The target is a bacterial transcriptional regulator of the GntR family.

Target sequence: MINFDEEIPIYLQIMDFIKKEVVKGKLKGGDKLPSVRELAEMLKVNPNTVQKAYQELEREGITYTLRGIGSFVTQDGKKIEELKKKMAEDVLERFCKDMRDLGFSDEDIIALLQGYLKEVK

Starting minibinder sequence: GPEEDSPEEFVRRRKEAIGTFGRIAWVFLEDFKRRHGLERDDAAEQRAFMREASQDPEFRRAFELFRAYDPEGDDTYLDD

Backbone model:
Amino acid sequence: MINFDEEIPIYLQIMDFIKKEVVKGKLKGGDKLPSVRELAEMLKVNPNTVQKAYQELEREGITYTLRGIGSFVTQDGKKIEELKKKMAEDVLERFCKDMRDLGFSDEDIIALLQGYLKEVK
Amino acid sequence: GPEEDSPEEFVRRRKEAIGTFGRIAWVFLEDFKRRHGLERDDAAEQRAFMREASQDPEFRRAFELFRAYDPEGDDTYLDD
């Protein structure tokens, strides 16, 4: 399931997991998310935390909610493409920051990344 | 129906029923929001949506099949 990082708010990690499932196509447009209570039980977290994650996903347009029925993955493909792009940008930003913090130059980072991709998958 | 399905048929048919309803509901909800303006937490607007959408036979059939495979309500707002 999700292995939570204690340094990050749990609701953000729940959102991140669902976003990844959507951009990977494992959750397709129109698919229904588990209920707030079902997911809270599965993850052993407070239902209010799951509700906050679901509300934020809806605010971002990743899901839509029919009250009393469920939350569903959007059919707006443009939203999903924008989400995938933003997620990739965030990964790149953090990667570069962490590498510079370790003292690598931009040229070193490029060379190391190229070597990594060619040897390790 | 659901009680008559084999375990494998139930899983497949449930997934199909839920996805079909979700996709149809998206279309109806987006049209409703364009015509009326919808606040996400407004229970009165959601009831109005369901009342209007349920007049359409396609929506009604999809919702009935969805409920046959997912009969329990799902509360996305714990305070409601």

All structures and effects on binding described here are computed predictions, not measurements.

## Variant 1: G73L+D74Y

Binder Gly73 only grazes target Gly68. Its loop neighbour Asp74 forms a salt bridge with target Lys32, lies against Ser35, Ile69 and Gly70, and shares a backbone hydrogen bond with Gly68. Placed in the starting sequence, G73L+D74Y seems unfavorable to predicted binding, so the start remains the working design. Neither new residue holds a steady contact, and binder Thr76 and Leu78 lose packing, which suggests that the original pair positions this loop.

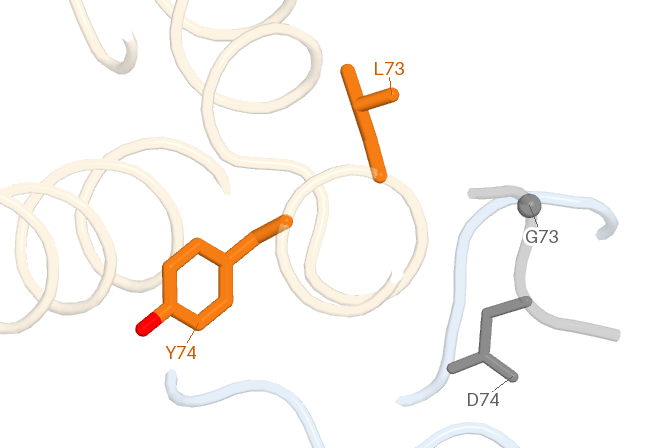
G73L+D74Y, with the old binder laid onto the new pose; old side chains are gray, new ones orange, and target residues, where drawn, blue. Only one of the repeated predictions is pictured each time, with dashes for its possible hydrogen bonds; the text counts only contacts that most of the models share.

## Variant 2: W26Y

Trp26, in the binder's first helix, rests against target Tyr64, Thr74, Gln75 and Asp76. In the model, W26Y looks like neither a better nor a worse binder than the working design, and it is not adopted. Tyrosine still reaches target Tyr64 and Gln75, so tryptophan's additional coverage appears dispensable.

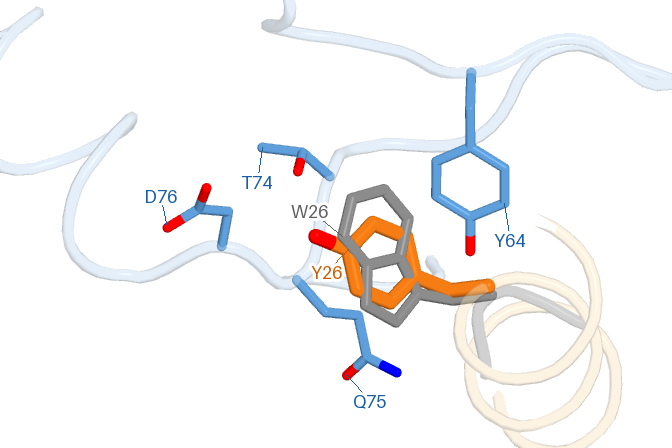
W26Y beside target Tyr64, Thr74, Gln75 and Asp76.

## Variant 3: W26Y+Y77D

The same change is paired with one at binder loop residue Tyr77, which hydrogen-bonds to target Glu58 and leans on Arg67. Binding is expected to be on par with the working design, which stands. Tyr26 behaves as before, while Asp77 forms a salt bridge with target Arg67. This may offset the loss of the Glu58 bond and of binder Leu78's backbone bond to target Gln51.

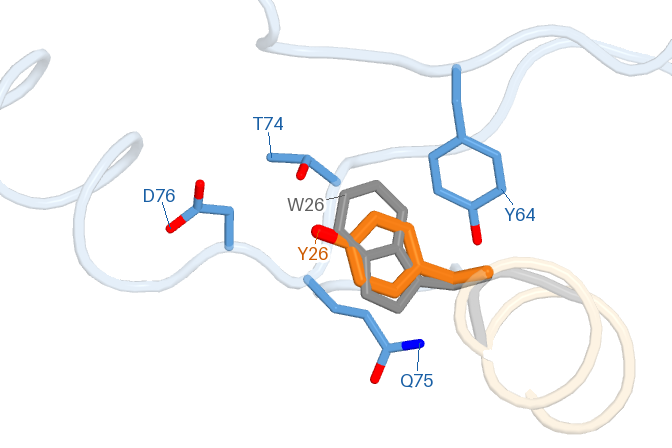
The W26Y change with target Tyr64, Thr74, Gln75 and Asp76.

## Variant 4: G22I

Binder Gly22, in the first helix, hydrogen-bonds through its backbone to Tyr64 on a target strand. G22I appears highly unfavorable to predicted binding and is dropped. The model finds no reliable placement for the binder. Glycine probably permits a close approach that a branched side chain obstructs.

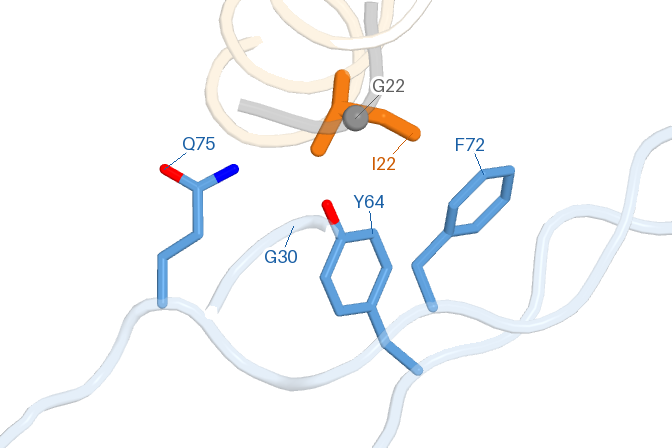
G22I among target Gly30, Tyr64, Phe72 and Gln75.

## Variant 5: F66P

Phe66, in the binder's third helix, sits against target Lys32, Ile69 and Phe72. The F66P variant is modelled as a far worse binder than the working design and is discarded. Its bound arrangement is uncertain. Proline removes the aromatic surface and lacks the backbone amide hydrogen that a helix uses, so both packing and fold may suffer.

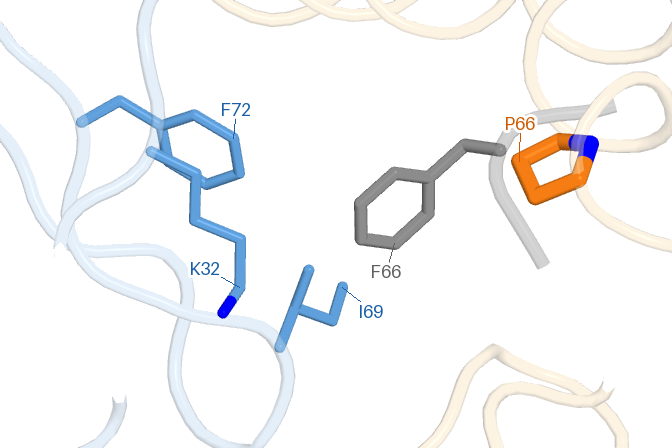
F66P laid onto the earlier pose, with target Lys32, Ile69 and Phe72.

## Variant 6: D41L+D42N

Asp41 and Asp42 lie in the loop before the binder's second helix, with no lasting target contact. D41L+D42N is predicted to bind more tightly and becomes the working design. The new residues make no steady contact either, so contacts do not explain the gain. Removing adjacent negative charges might ease repulsion, but neither change can be credited separately.

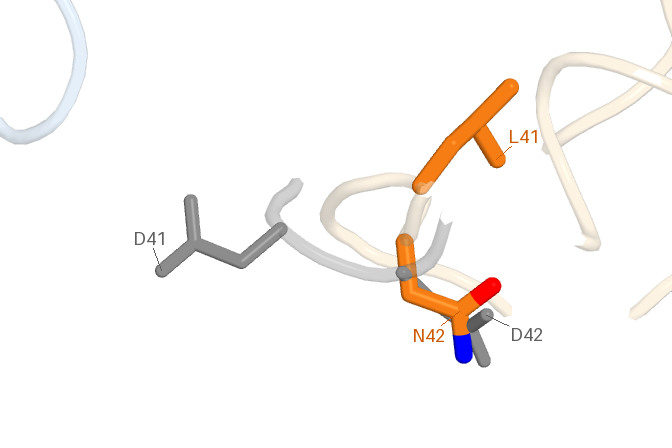
D41L+D42N, with the old binder laid onto the new pose.

## Variant 7: F49G+M50V

In the binder's second helix, Phe49 covers target Leu66 and Met50 meets target Ile69. Introducing F49G+M50V seems strongly unfavorable to computed binding, and the pair is rejected. No dependable complex emerges. Shortening both side chains presumably strips hydrophobic cover from these target residues, and glycine may also destabilize the helix.

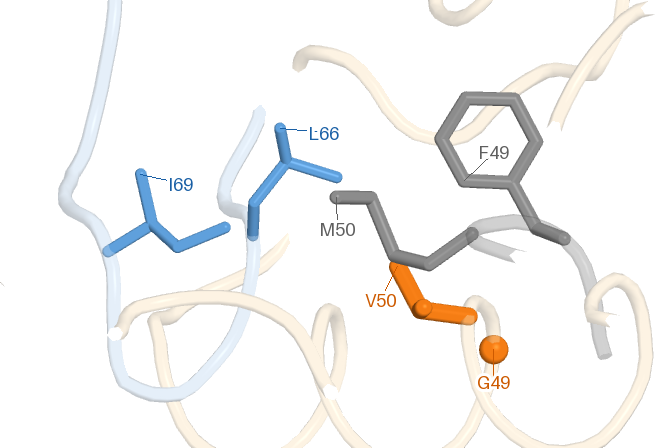
F49G+M50V laid onto the earlier pose, with target Leu66 and Ile69.

## Variant 8: I18V+F66W

Binder Ile18, in the first helix, touches target Lys32, which binder Phe66 contacts along with Ile69 and Phe72. I18V+F66W looks like a much poorer binder in the prediction and is set aside. Val18 still meets Lys32, but Trp66 retains only Ile69, while binder Gly22 gains a backbone bond to target Gln75. A poor fit of the larger ring is plausible, although the changes are not separated.

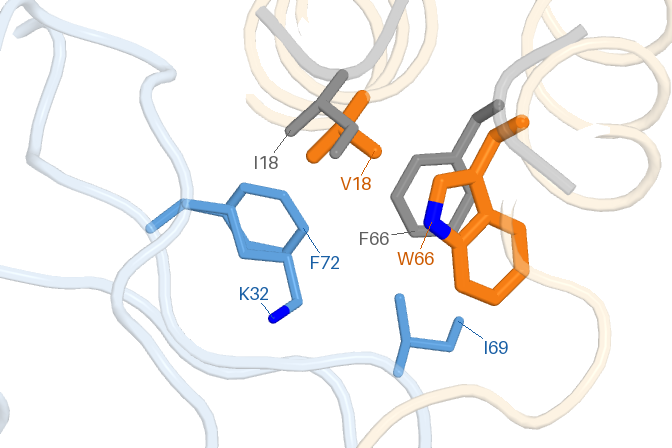
I18V+F66W near target Lys32, Ile69 and Phe72.

## Variant 9: Q46N+D70N

Binder Gln46, in the second helix, lies against target Leu66 and Arg67 and hydrogen-bonds to the latter's backbone. Binder loop residue Asp70 forms a salt bridge with target Lys32. Expected binding for Q46N+D70N is level with the working design, which is retained. The shorter amide keeps the Arg67 interactions but leaves Leu66, and Asn70 loses the salt bridge. New contacts from binder Leu41, Thr76 and Tyr77 may compensate.

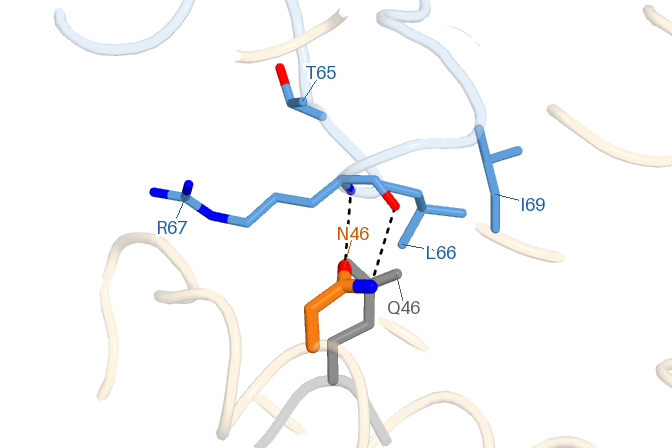
Q46N with target Thr65, Leu66, Arg67 and Ile69.

## Variant 10: F63L

Phe63, in the binder's third helix, presses on target Ile69. F63L seems inconsequential for predicted binding and is not kept. Leucine hardly reaches Ile69, and binder Leu78 loses target Val36. Binder Phe21 now contacts Ile69, however, so neighbouring hydrophobic residues may cover for the smaller side chain.

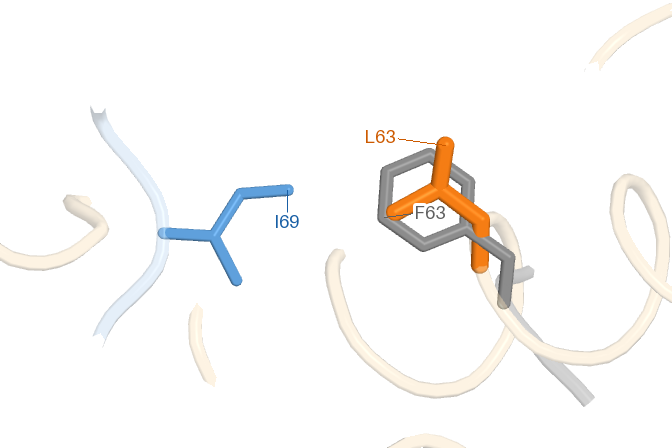
F63L beside target Ile69.

## Variant 11: W26G+Q46N

In the working design, Trp26 contacts target Tyr64, Gln75 and Asp76, and Gln46 engages target Leu66 and Arg67. W26G+Q46N is modelled as neither a better nor a worse binder, so nothing is carried forward. Gly26 only brushes Tyr64 and Gln75, Asn46 again holds Arg67, and binder Thr76 gains a bond to the backbone of target Gly68. A ring at position 26 thus appears unnecessary, at least alongside Asn46.

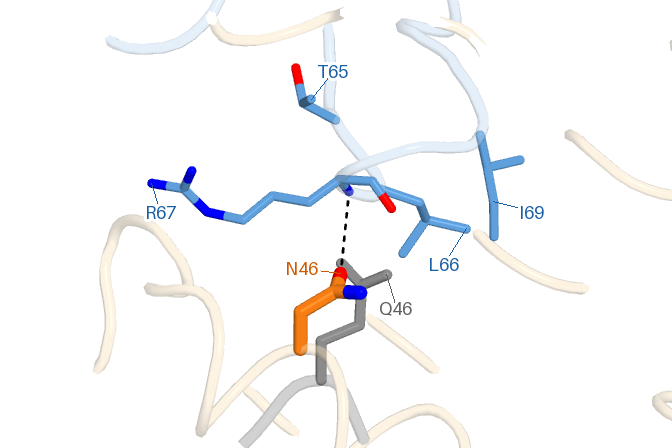
The Q46N change near target Thr65, Leu66, Arg67 and Ile69.

## Variant 12: F66D+D74L

Binder Phe66 and Asp74 both touch target Ile69 and both engage Lys32, the former by packing and the latter by charge. F66D+D74L is predicted to bind far more loosely and is discarded. The model cannot place it with confidence. The pair probably puts a charge against a hydrophobic patch while removing one that suits the lysine.

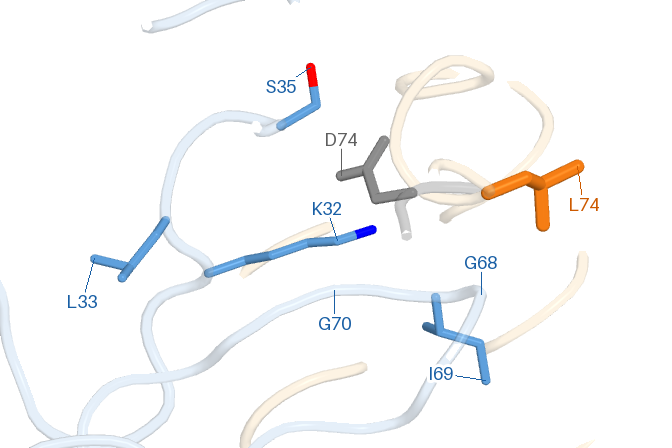
D74L with target Lys32, Ser35, Gly68, Ile69 and Gly70.

## Variant 13: W26L

Binder Trp26, lying against target Tyr64, Gln75 and Asp76, here becomes aliphatic. W26L appears unfavorable to modelled binding, and tryptophan stays. Leucine keeps Tyr64 and Gln75, as tyrosine does, and binder Arg23 gains a bond to the backbone of target Gly29. Since even glycine is tolerated in variant 11, lost contacts do not explain this result.

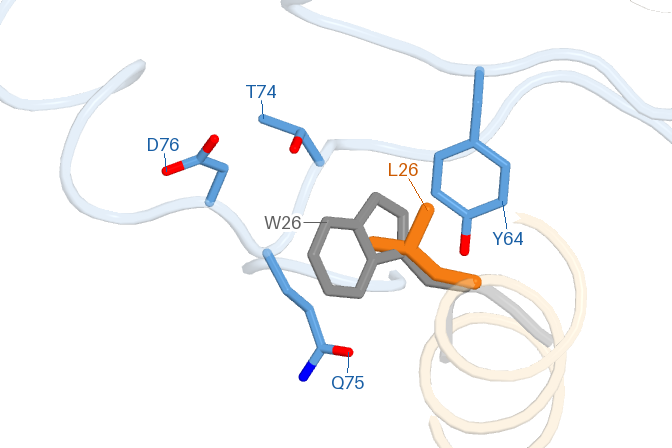
W26L beside target Tyr64, Thr74, Gln75 and Asp76.

## Variant 14: D74V+L78W

Binder Asp74 pairs with target Lys32 and holds the loop around Gly68, while binder Leu78, further along the tail, touches target Val36, Pro47, Asn48 and Gln51. D74V+L78W looks like a worse binder in the model and is dropped. Val74 merely skims the aspartate's partners, and Trp78 keeps only Gln51. The lost salt bridge is a plausible cause, though tryptophan's bulk may contribute.

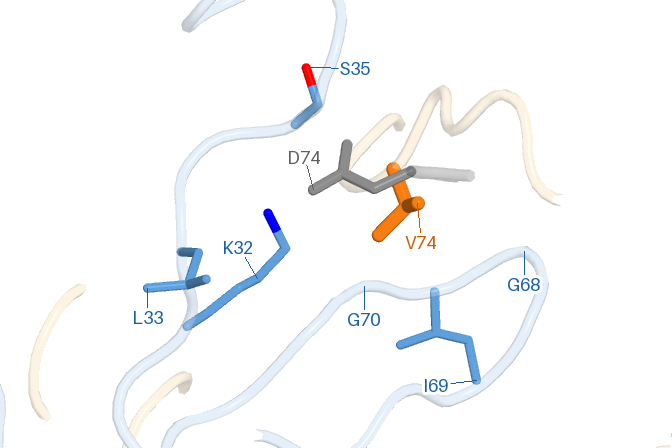
D74V with target Lys32, Ser35, Gly68, Ile69 and Gly70.

## Variant 15: I18N

Binder Ile18 sets a hydrocarbon side chain against target Lys32. I18N is expected to bind more tightly and becomes the working design. Asn18 keeps that contact, and binder Arg23 gains a salt bridge with target Asp31 and a bond to the Gly29 backbone. Binder Leu41 adds a backbone bond to target Arg67, although binder Leu78 loses target Val36. A small polar residue may suit this charged edge and let the helix settle more favorably.

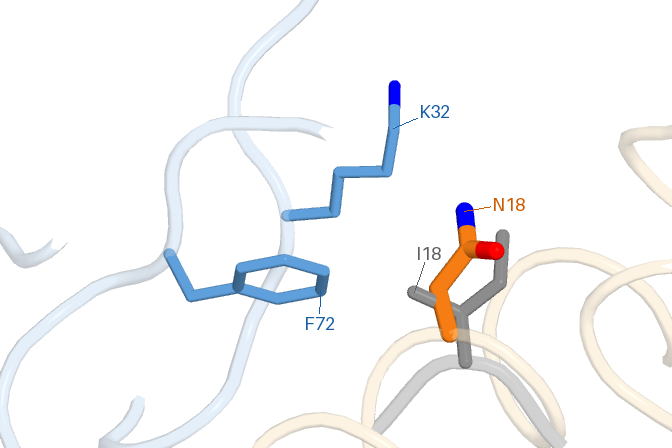
I18N near target Lys32 and Phe72.

## Variant 16: D70N+Y77G

Binder Asp70 forms a salt bridge with target Lys32, and binder Tyr77 bonds to target Glu58 while resting on Thr65 and Arg67. D70N+Y77G seems favorable to predicted binding, and both changes enter the working design. The new residues scarcely touch the target. Elsewhere, binder Arg14 gains a salt bridge with target Glu38, Trp26 a backbone bond to target Tyr64, and Thr76 contact with target Arg67, while binder Trp26 and Leu78 shed some packing. A more flexible tail may allow this rearrangement, but neither change is tested alone.

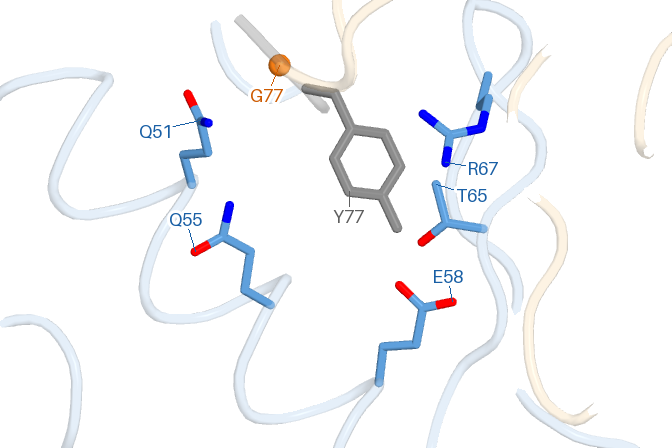
Y77G with target Gln51, Gln55, Glu58, Thr65 and Arg67.

## Variant 17: G22N+R23Y

Binder Gly22 bonds to target Tyr64, and adjacent Arg23 engages target Gly29, Asp31 and Gln75. G22N+R23Y is modelled as a far worse binder and is rejected. No credible bound structure results. As with G22I, a side chain at position 22 probably crowds the target, and tyrosine cannot replace arginine's charge.

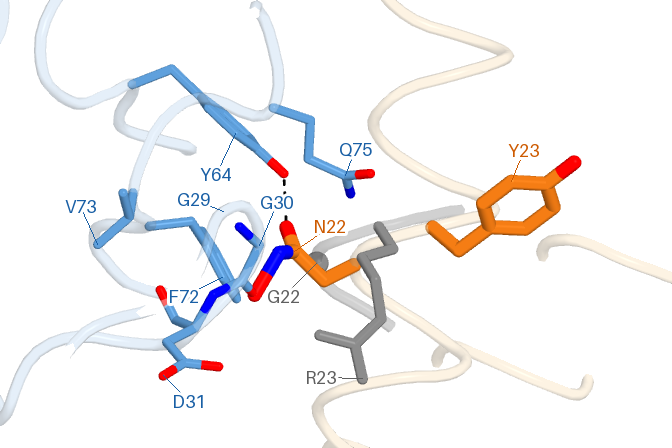
G22N+R23Y among target Gly29, Gly30, Asp31, Tyr64, Phe72 and Gln75.

## What the predictions favor

The best design is variant 16, which carries I18N+D41L+D42N+D70N+Y77G and is predicted to bind far better than the start, with a confidently modelled interface.

Final sequence: GPEEDSPEEFVRRRKEANGTFGRIAWVFLEDFKRRHGLERLNAAEQRAFMREASQDPEFRRAFELFRAYNPEGDDTGLDD

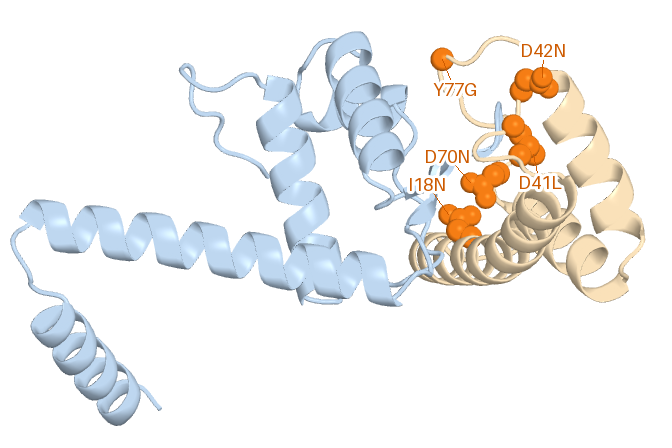
The final complex, with the target pale blue, the binder pale orange and side chains that differ from the start as orange spheres.

The predictions favor hydrophobic cover over target Leu66, Ile69 and Phe72, supplied by binder Phe21, Phe49, Met50, Phe63 and Phe66. Position 63 accepts leucine, but every variant replacing Phe66 fares much worse, as does shrinking 49 and 50 together. Binder position 22 appears to need glycine for its close approach to target Tyr64.

Around this core, the predictions favor polar binder residues: asparagine at 18, Arg14 and Arg23 opposite target Glu38 and Asp31, an amide at 46 for the backbone of target Arg67, and Asp74 opposite target Lys32. Replacing Asp74 is best avoided, although it is only ever changed alongside another residue. Position 26 tolerates tyrosine, and glycine in combination, but disfavors leucine. By contrast, the binder's aspartates at 41, 42 and 70 and its Tyr77 appear expendable, so a salt bridge or hydrogen bond in a model does not by itself show that a residue is needed.